# Shaping a nanobody against a YdeI/OmpD-associated protein

The starting design is a 126-residue nanobody that meets its target mainly through two loops, CDR1 and CDR3. The target is a YdeI/OmpD-associated family protein from Bacteroidota, possibly just one domain of it.

Target sequence: MTIKTGENGSWSILDEVEELVIPENLNDDFANSQGSFDYFNGLSKSTKKILLYWVISAKRKVTRRKRNLEIAENASKNLIPKQFR

Starting nanobody: QVQLVESGGGLVQAGGSLRLSCAVSGRTISNFGMGWFRQAPGKEREFVATISKSGGSTLYADSVKGRFTISRDTAKNMVFLQMNSLKIEDTALYYCAVDRSLSDSPSGNERRFDYWGQGTQVTVSS

Numbering runs sequentially along each chain, without an antibody scheme. Structures and binding changes alike come from a computer model's assessment of each variant's interface; nothing is measured.

The binder's CDR3 lies along the target's Glu19 to Ile22, with its Tyr115 reaching target Asn27 and Asp28. From CDR1, Asn31 and Phe32 rest against target Phe37. Each round makes replacements in the binder, starting from the best design so far, and they are kept only where stated.

## Round 1: Arg27 to Lys and Tyr115 to Thr

With these replacements, would the complex be more or less stable?

Result: Much less stable, the model predicts. Arg27 hydrogen-bonds to target Asn27, which lysine only grazes. Tyr115 lies against that same asparagine and bonds to target Asp28, while the shorter threonine holds neither. Either loss could matter.

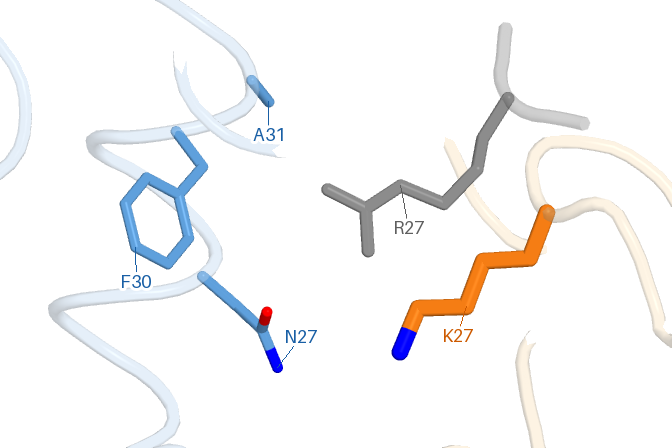
Arg27 to Lys beside target Asn27 and Ala31, with the old side chain gray, the new one orange and target residues blue. These views use one predicted model apiece and draw its polar contacts as dashes; the description keeps to bonds found in a majority of the models.

## Round 2: Arg27 to Leu and Asp114 to Tyr

Up, down or flat: where does predicted binding go?

Result: Sharply down. Leucine has no polar group to keep arginine's hydrogen bonds to target Asn27. Tyr114 leans on target Glu24, which aspartate scarcely reached, but the binder's Arg100 loses its own contact there, perhaps crowded out.

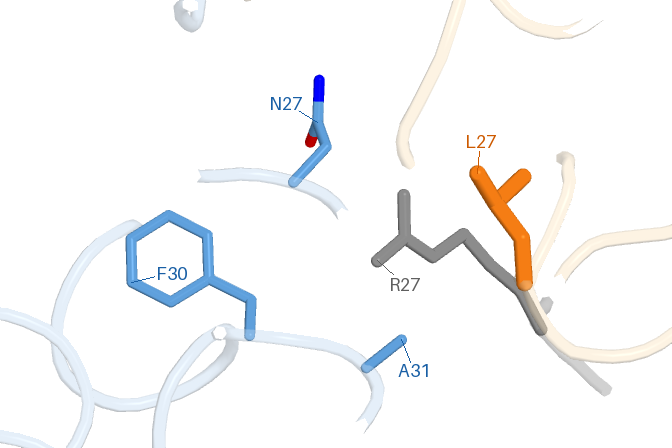
Arg27 to Leu near target Asn27, Phe30 and Ala31.

## Round 3: Leu102 to Phe and Arg112 to Tyr

Is this pair likely to make the binder stickier?

Result: No, likely far less sticky, and the model cannot place it reliably. Leu102 nestles among target Leu20, Ile22, Phe37, Phe40 and Lys48, where a ring may not fit. Neutral tyrosine also cannot replace Arg112's salt bridge to target Glu19.

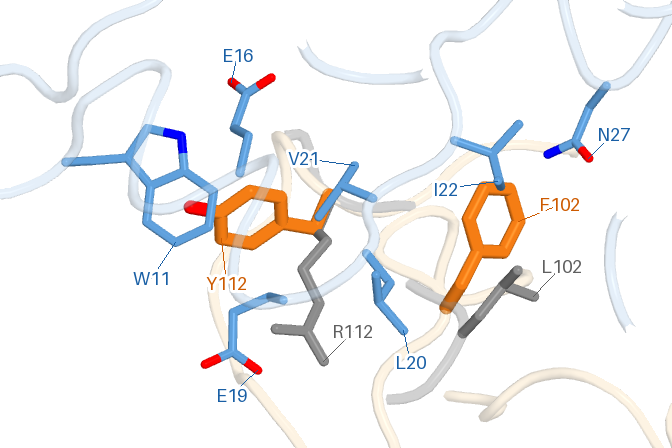
Leu102 to Phe and Arg112 to Tyr, overlaid on the earlier pose, with target Glu19, Leu20, Val21 and Ile22.

## Round 4: Ser103 to Asp and Arg111 to His

Is predicted binding lost with these replacements?

Result: Yes, it declines steeply, and the binder's position becomes uncertain. Ser103 only brushes target Glu19 and Leu20, and Arg111 target Trp11 and Glu16, so lost contacts explain little. Making the loop more negative near two glutamates may be the trouble.

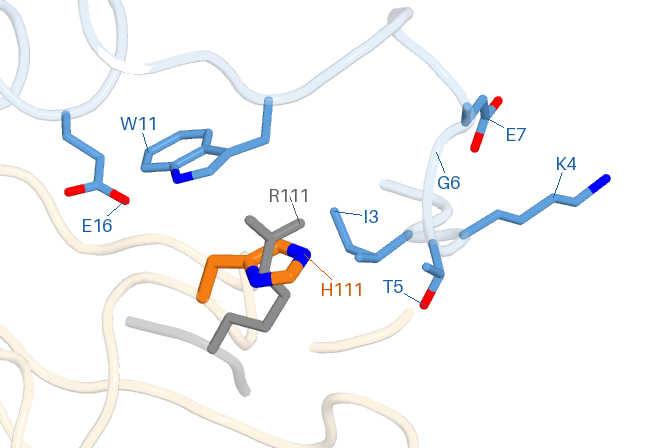
Arg111 to His near target Trp11 and Glu16.

## Round 5: Phe32 to Asn and Leu102 to Phe

Would this pair make the complex more or less stable?

Result: Far less stable in the prediction, with no trustworthy arrangement. Both original residues press on target Phe37. Small, polar asparagine gives up an aromatic surface, and Phe102 appears in another losing pair, though neither replacement is isolated.

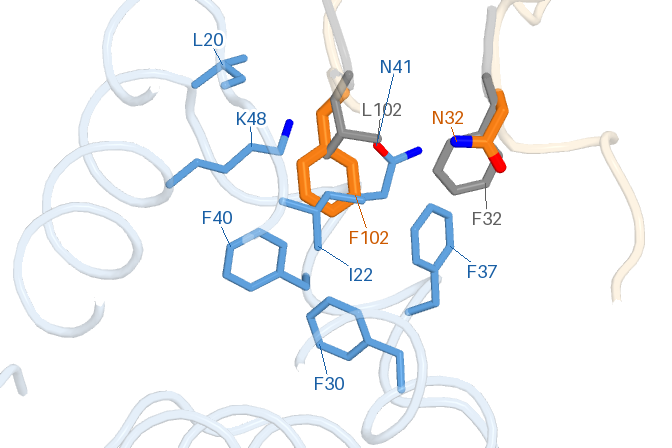
Leu102 to Phe and Phe32 to Asn with target Ile22, Phe37 and Phe40.

## Round 6: Arg100 to Met

Does Arg100 to Met send predicted binding up, down or nowhere?

Result: Far down, and the model finds no convincing placement. Arg100 lies across target Val21 and Glu24 and hydrogen-bonds to the backbone of target Ile22. Methionine is long but uncharged, and in these acidic surroundings the charge may be missed.

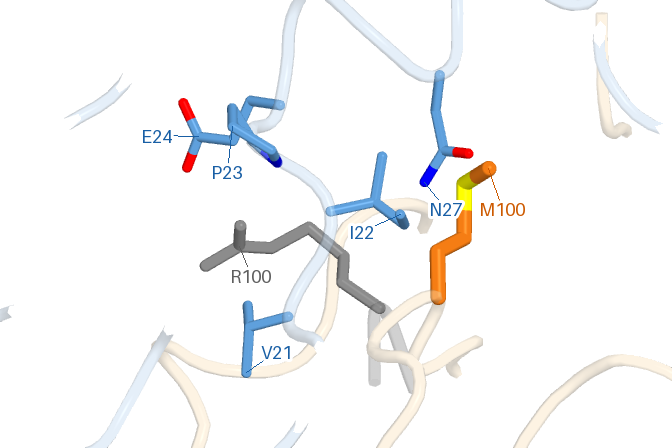
Arg100 to Met, overlaid on the earlier pose, with target Val21, Ile22 and Glu24.

## Round 7: Leu102 to Ile

Is Leu102 to Ile likely to make the binder stickier?

Result: No, likely less sticky. Isoleucine keeps the backbone bond to target Leu20 and most of the pocket contacts, but stops nestling against Leu20 itself. Hydrogen bonds from the binder's Arg27 and Arg100 also slip, though contacts form elsewhere. The pocket seems sensitive to where the side chain branches.

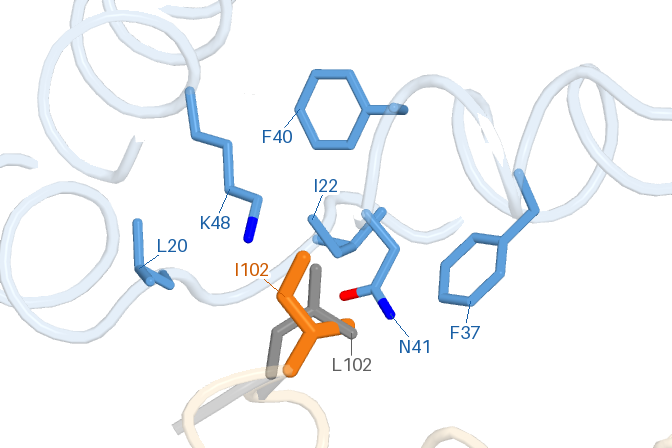
Leu102 to Ile among target Leu20, Ile22, Phe37 and Phe40.

## Round 8: Ser101 to Thr

Does the model expect binding to be lost with Ser101 to Thr?

Result: Yes, a large decline, with no dependable pose. Ser101 hydrogen-bonds to the backbone of target Glu19 and sits against target Val21. Threonine retains the hydroxyl, so its extra methyl probably lacks room.

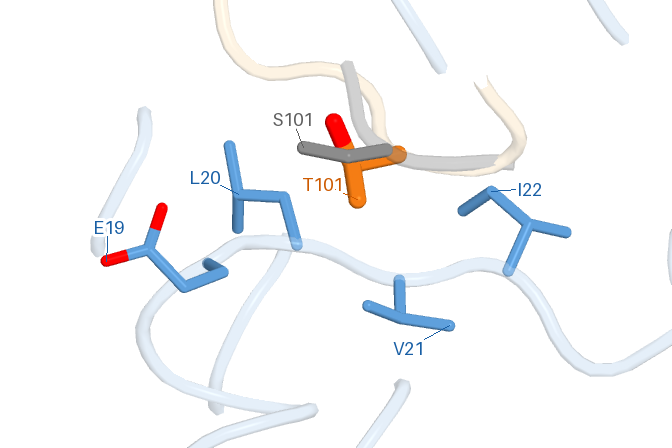
Ser101 to Thr beside target Glu19 and Val21.

## Round 9: Lys53 to Arg and Arg111 to Asn

With these replacements, is the predicted complex more or less stable?

Result: More stable, and both are kept. Lys53 in CDR2 has no lasting contact, whereas the longer arginine hydrogen-bonds to target Asn41. Position 111 trades glancing contacts with target Trp11 and Glu16 for others with Lys4 and Thr5. The binder's Ser103 also gains a backbone bond to target Glu19. Arg53 is a plausible contributor, but is not tested alone.

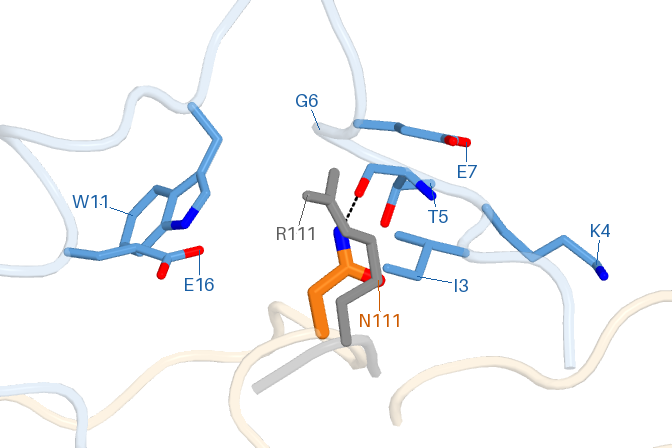
Arg111 to Asn near target Lys4, Thr5, Trp11 and Glu16.

## Round 10: Arg100 to Met and Asn111 to Arg

Up, down or flat: what is predicted for this pair?

Result: Steeply down, with the binder's placement unresolved. Asn111 has little contact to lose, while methionine removes Arg100's side-chain bond to target Ile22. This is round 6's variant plus Arg53, which evidently does not rescue it.

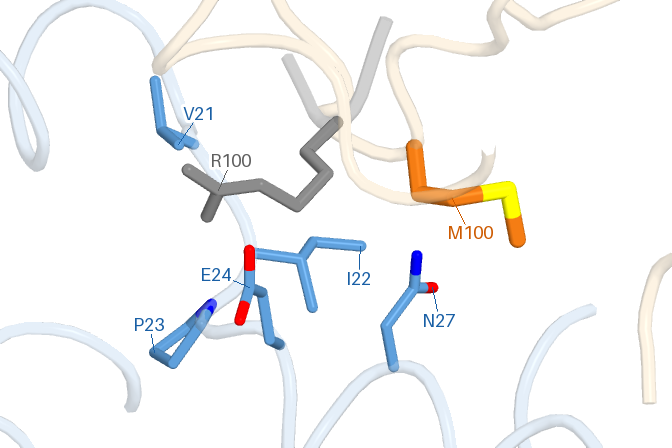
Arg100 to Met, overlaid on the earlier pose, near target Ile22, Glu24 and Asn27.

## Round 11: Arg100 to Met and Asp114 to Gly

Is this pair likely to make the binder stickier?

Result: Yes, likely stickier, and both are carried forward. Met100 keeps the backbone bond to target Ile22 and now rests on Ile22 and Asn27 instead of Val21 and Glu24. The binder's Asn109 and Asn111 settle against target Trp11, while its Ser103 releases target Glu19.

Position 114 hardly touches the target before or after. Perhaps Arg100 offsets Asp114's charge near target Glu24, so methionine works only once the aspartate goes. Glycine may also let the loop relax.

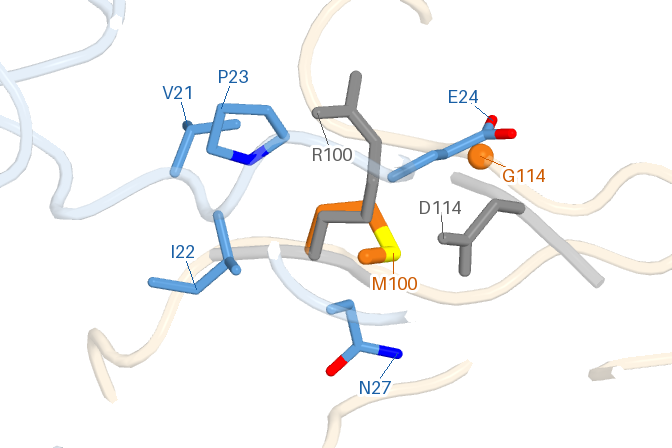
Arg100 to Met and Asp114 to Gly with target Ile22, Glu24 and Asn27.

## Round 12: Met100 to Ile and Tyr115 to Asn

Is predicted binding lost with these replacements?

Result: Yes, it falls heavily. Ile100 keeps the backbone bond but shifts its packing from target Ile22 and Asn27 to Val21. Tyr115 by now hydrogen-bonds to target Glu24, Asn27 and Asp28, whereas asparagine merely skims Glu24, apparently too short for the span.

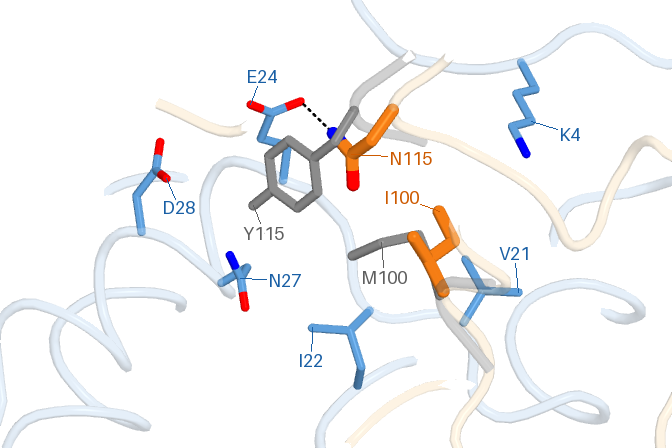
Met100 to Ile and Tyr115 to Asn with target Val21, Glu24, Asn27 and Asp28.

## Round 13: Ser103 to Asp

Would Ser103 to Asp make the complex more or less stable?

Result: Less stable, by prediction. Both residues only graze target Glu19 and Leu20, so contacts do not explain it. Repulsion between aspartate and Glu19 would fit both this and round 4.

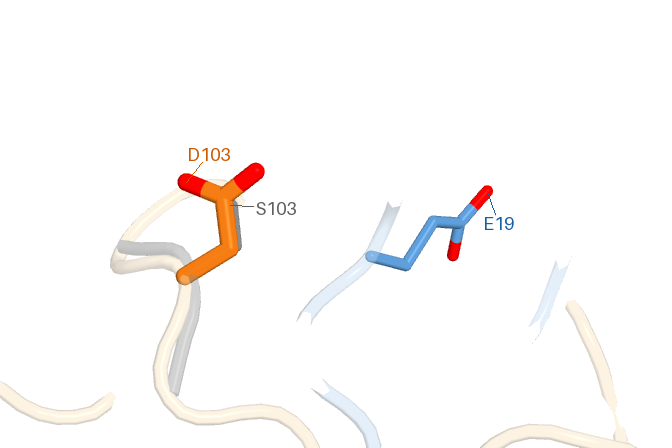
Ser103 to Asp beside target Glu19.

## Round 14: Asn111 to Arg

Does Asn111 to Arg move predicted binding up, down or nowhere?

Result: Up, and the original arginine is back to stay in the best design so far. Both residues lie against target Trp11, and the binder's Arg27 loses a contact with target Ala31, so the contacts show no obvious gain. A positive charge may suit the indole ring and nearby acids. This design differs from round 10's only by Gly114, showing how much that position matters alongside Met100.

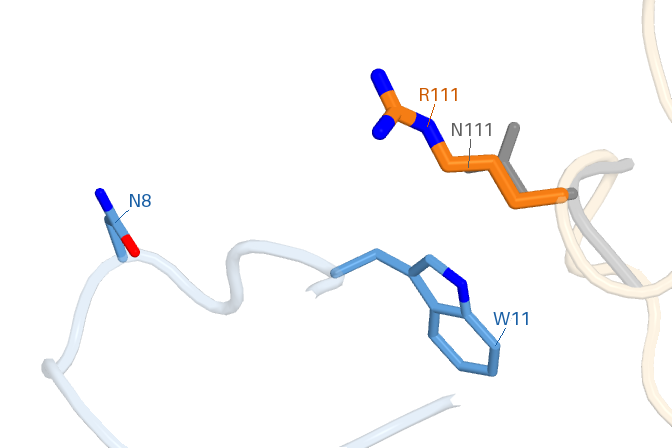
Asn111 to Arg near target Asn8 and Trp11.

## Round 15: Asn109 to Val and Gly114 to Val

Are these valines likely to make the binder stickier?

Result: No, likely much less sticky. Val109 stays against target Trp11, and Val114 presses on target Glu24, which glycine hardly met. However, the binder's Tyr115 loses hydrogen bonds to target Glu24 and Asp28, suggesting that bulk at 114 displaces its neighbor.

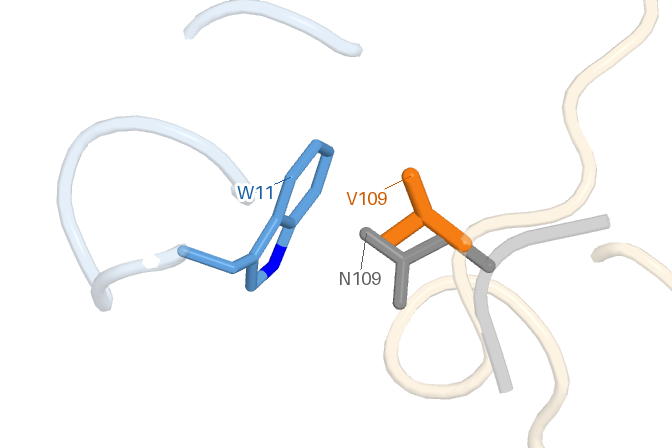
Asn109 to Val beside target Trp11.

## Round 16: Asn31 to Tyr and Phe32 to Gln

Does the model expect binding to be lost with this pair?

Result: Yes, it declines. Tyr31 gives up asparagine's contact with target Phe37. Phe32 covers target Ile22, Asn27 and Phe37, but polar glutamine just brushes Asn27. The binder shifts and its Arg53 lets go of target Asn41, so this CDR1 packing may help set its orientation.

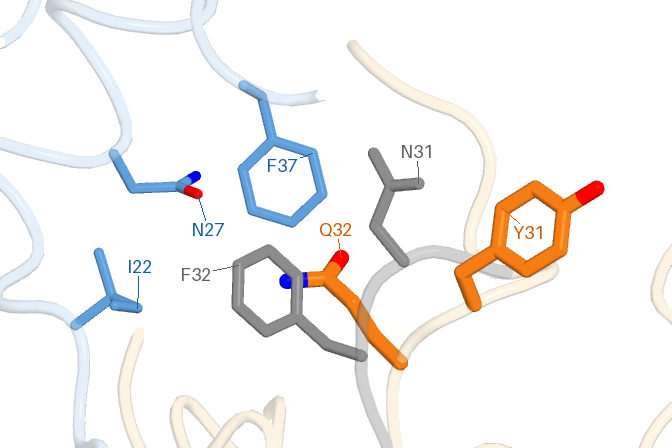
Phe32 to Gln and Asn31 to Tyr with target Ile22, Asn27 and Phe37.

## Round 17: Arg111 to Leu and Tyr115 to His

With these replacements, would the complex be more or less stable?

Result: Much less stable, as modelled. Leu111 still meets target Trp11, without the charge. His115 keeps contact with target Glu24 and Asn27 but loses tyrosine's bonds to Asp28 and the Glu24 backbone. A new bond from the binder's Val2 to target Asp28 does not compensate.

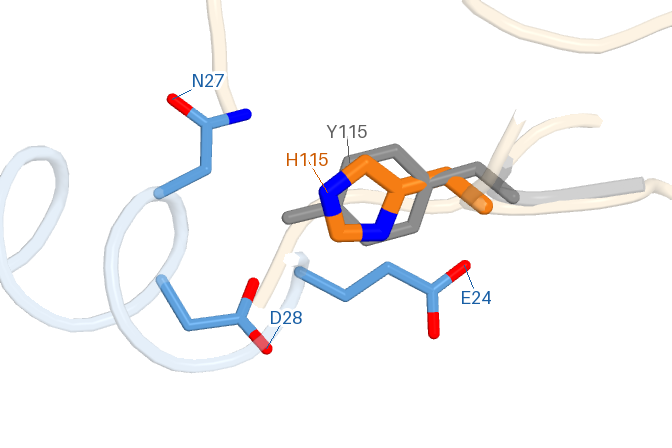
Tyr115 to His beside target Glu24, Asn27 and Asp28.

## Round 18: Met100 to Arg and Asn109 to Arg

Up, down or flat: how does predicted binding respond?

Result: Down. Arg100 recovers its old contacts with target Val21, Ile22 and Glu24, giving up methionine's packing on Ile22 and Asn27. Arg109 stays on target Trp11 and adds a salt bridge to target Glu19. These polar gains may be worth less than the lost packing, though the contacts leave that unsettled.

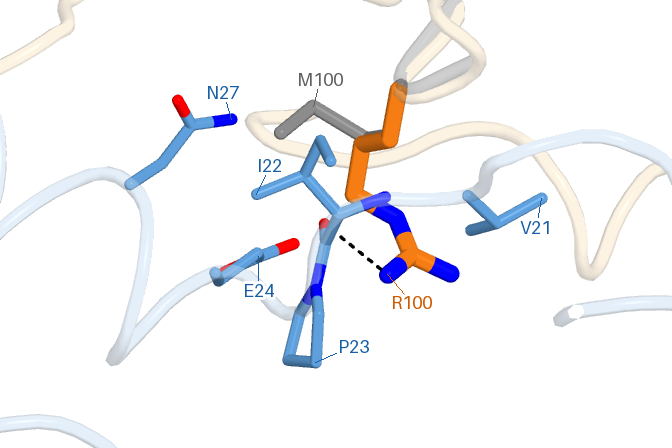
Met100 to Arg with target Val21, Ile22, Glu24 and Asn27.

## Round 19: Ser101 to Tyr and Tyr115 to Asn

Is this pair likely to make the binder stickier?

Result: No, likely far less sticky, and no reliable pose emerges. Tyrosine probably overfills the space where Ser101 bonds to target Glu19's backbone, while asparagine lacks Tyr115's reach across target Glu24, Asn27 and Asp28.

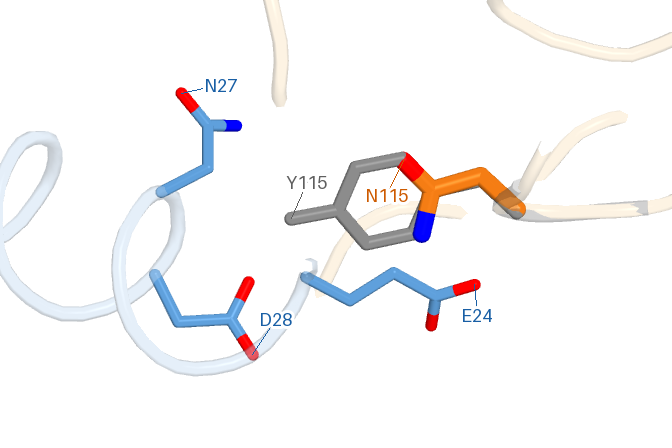
Tyr115 to Asn, overlaid on the earlier pose, with target Glu24, Asn27 and Asp28.

## What this target wants from a binder

The best design overall comes from round 14 and carries Lys53 to Arg, Arg100 to Met and Asp114 to Gly. Its interface is confidently modelled, and its predicted binding is far better than the start's.

Final nanobody: QVQLVESGGGLVQAGGSLRLSCAVSGRTISNFGMGWFRQAPGKEREFVATISRSGGSTLYADSVKGRFTISRDTAKNMVFLQMNSLKIEDTALYYCAVDMSLSDSPSGNERRFGYWGQGTQVTVSS

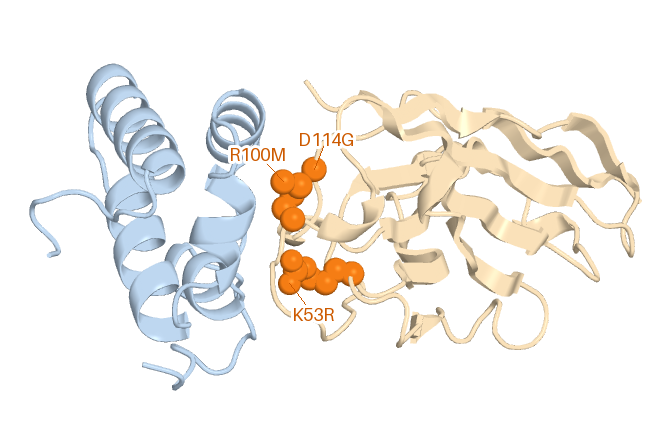
The final complex, with the target pale blue, the binder pale orange and side chains that differ from the start as orange spheres.

The predictions favor a CDR3 that pairs backbones with target Leu20 and Ile22, with a small serine at 101 and leucine at 102 filling the hydrophobic pocket. Methionine suits position 100 when glycine occupies 114. Tyr115 supplies a long, hydrogen-bonding ring across target Glu24, Asn27 and Asp28.

Around that core, they favor binder Asn31 and aromatic Phe32 against target Phe37, Arg53 reaching target Asn41, Asn109 and Arg111 on target Trp11, and positive Arg112 opposite target Glu19.

They argue against a larger residue at 101, a reshaped one at 102, an acid at 103, and Met100 together with Asp114. Bulk at 114 and shorter side chains at 115 also look unfavorable, although that evidence comes only from paired replacements.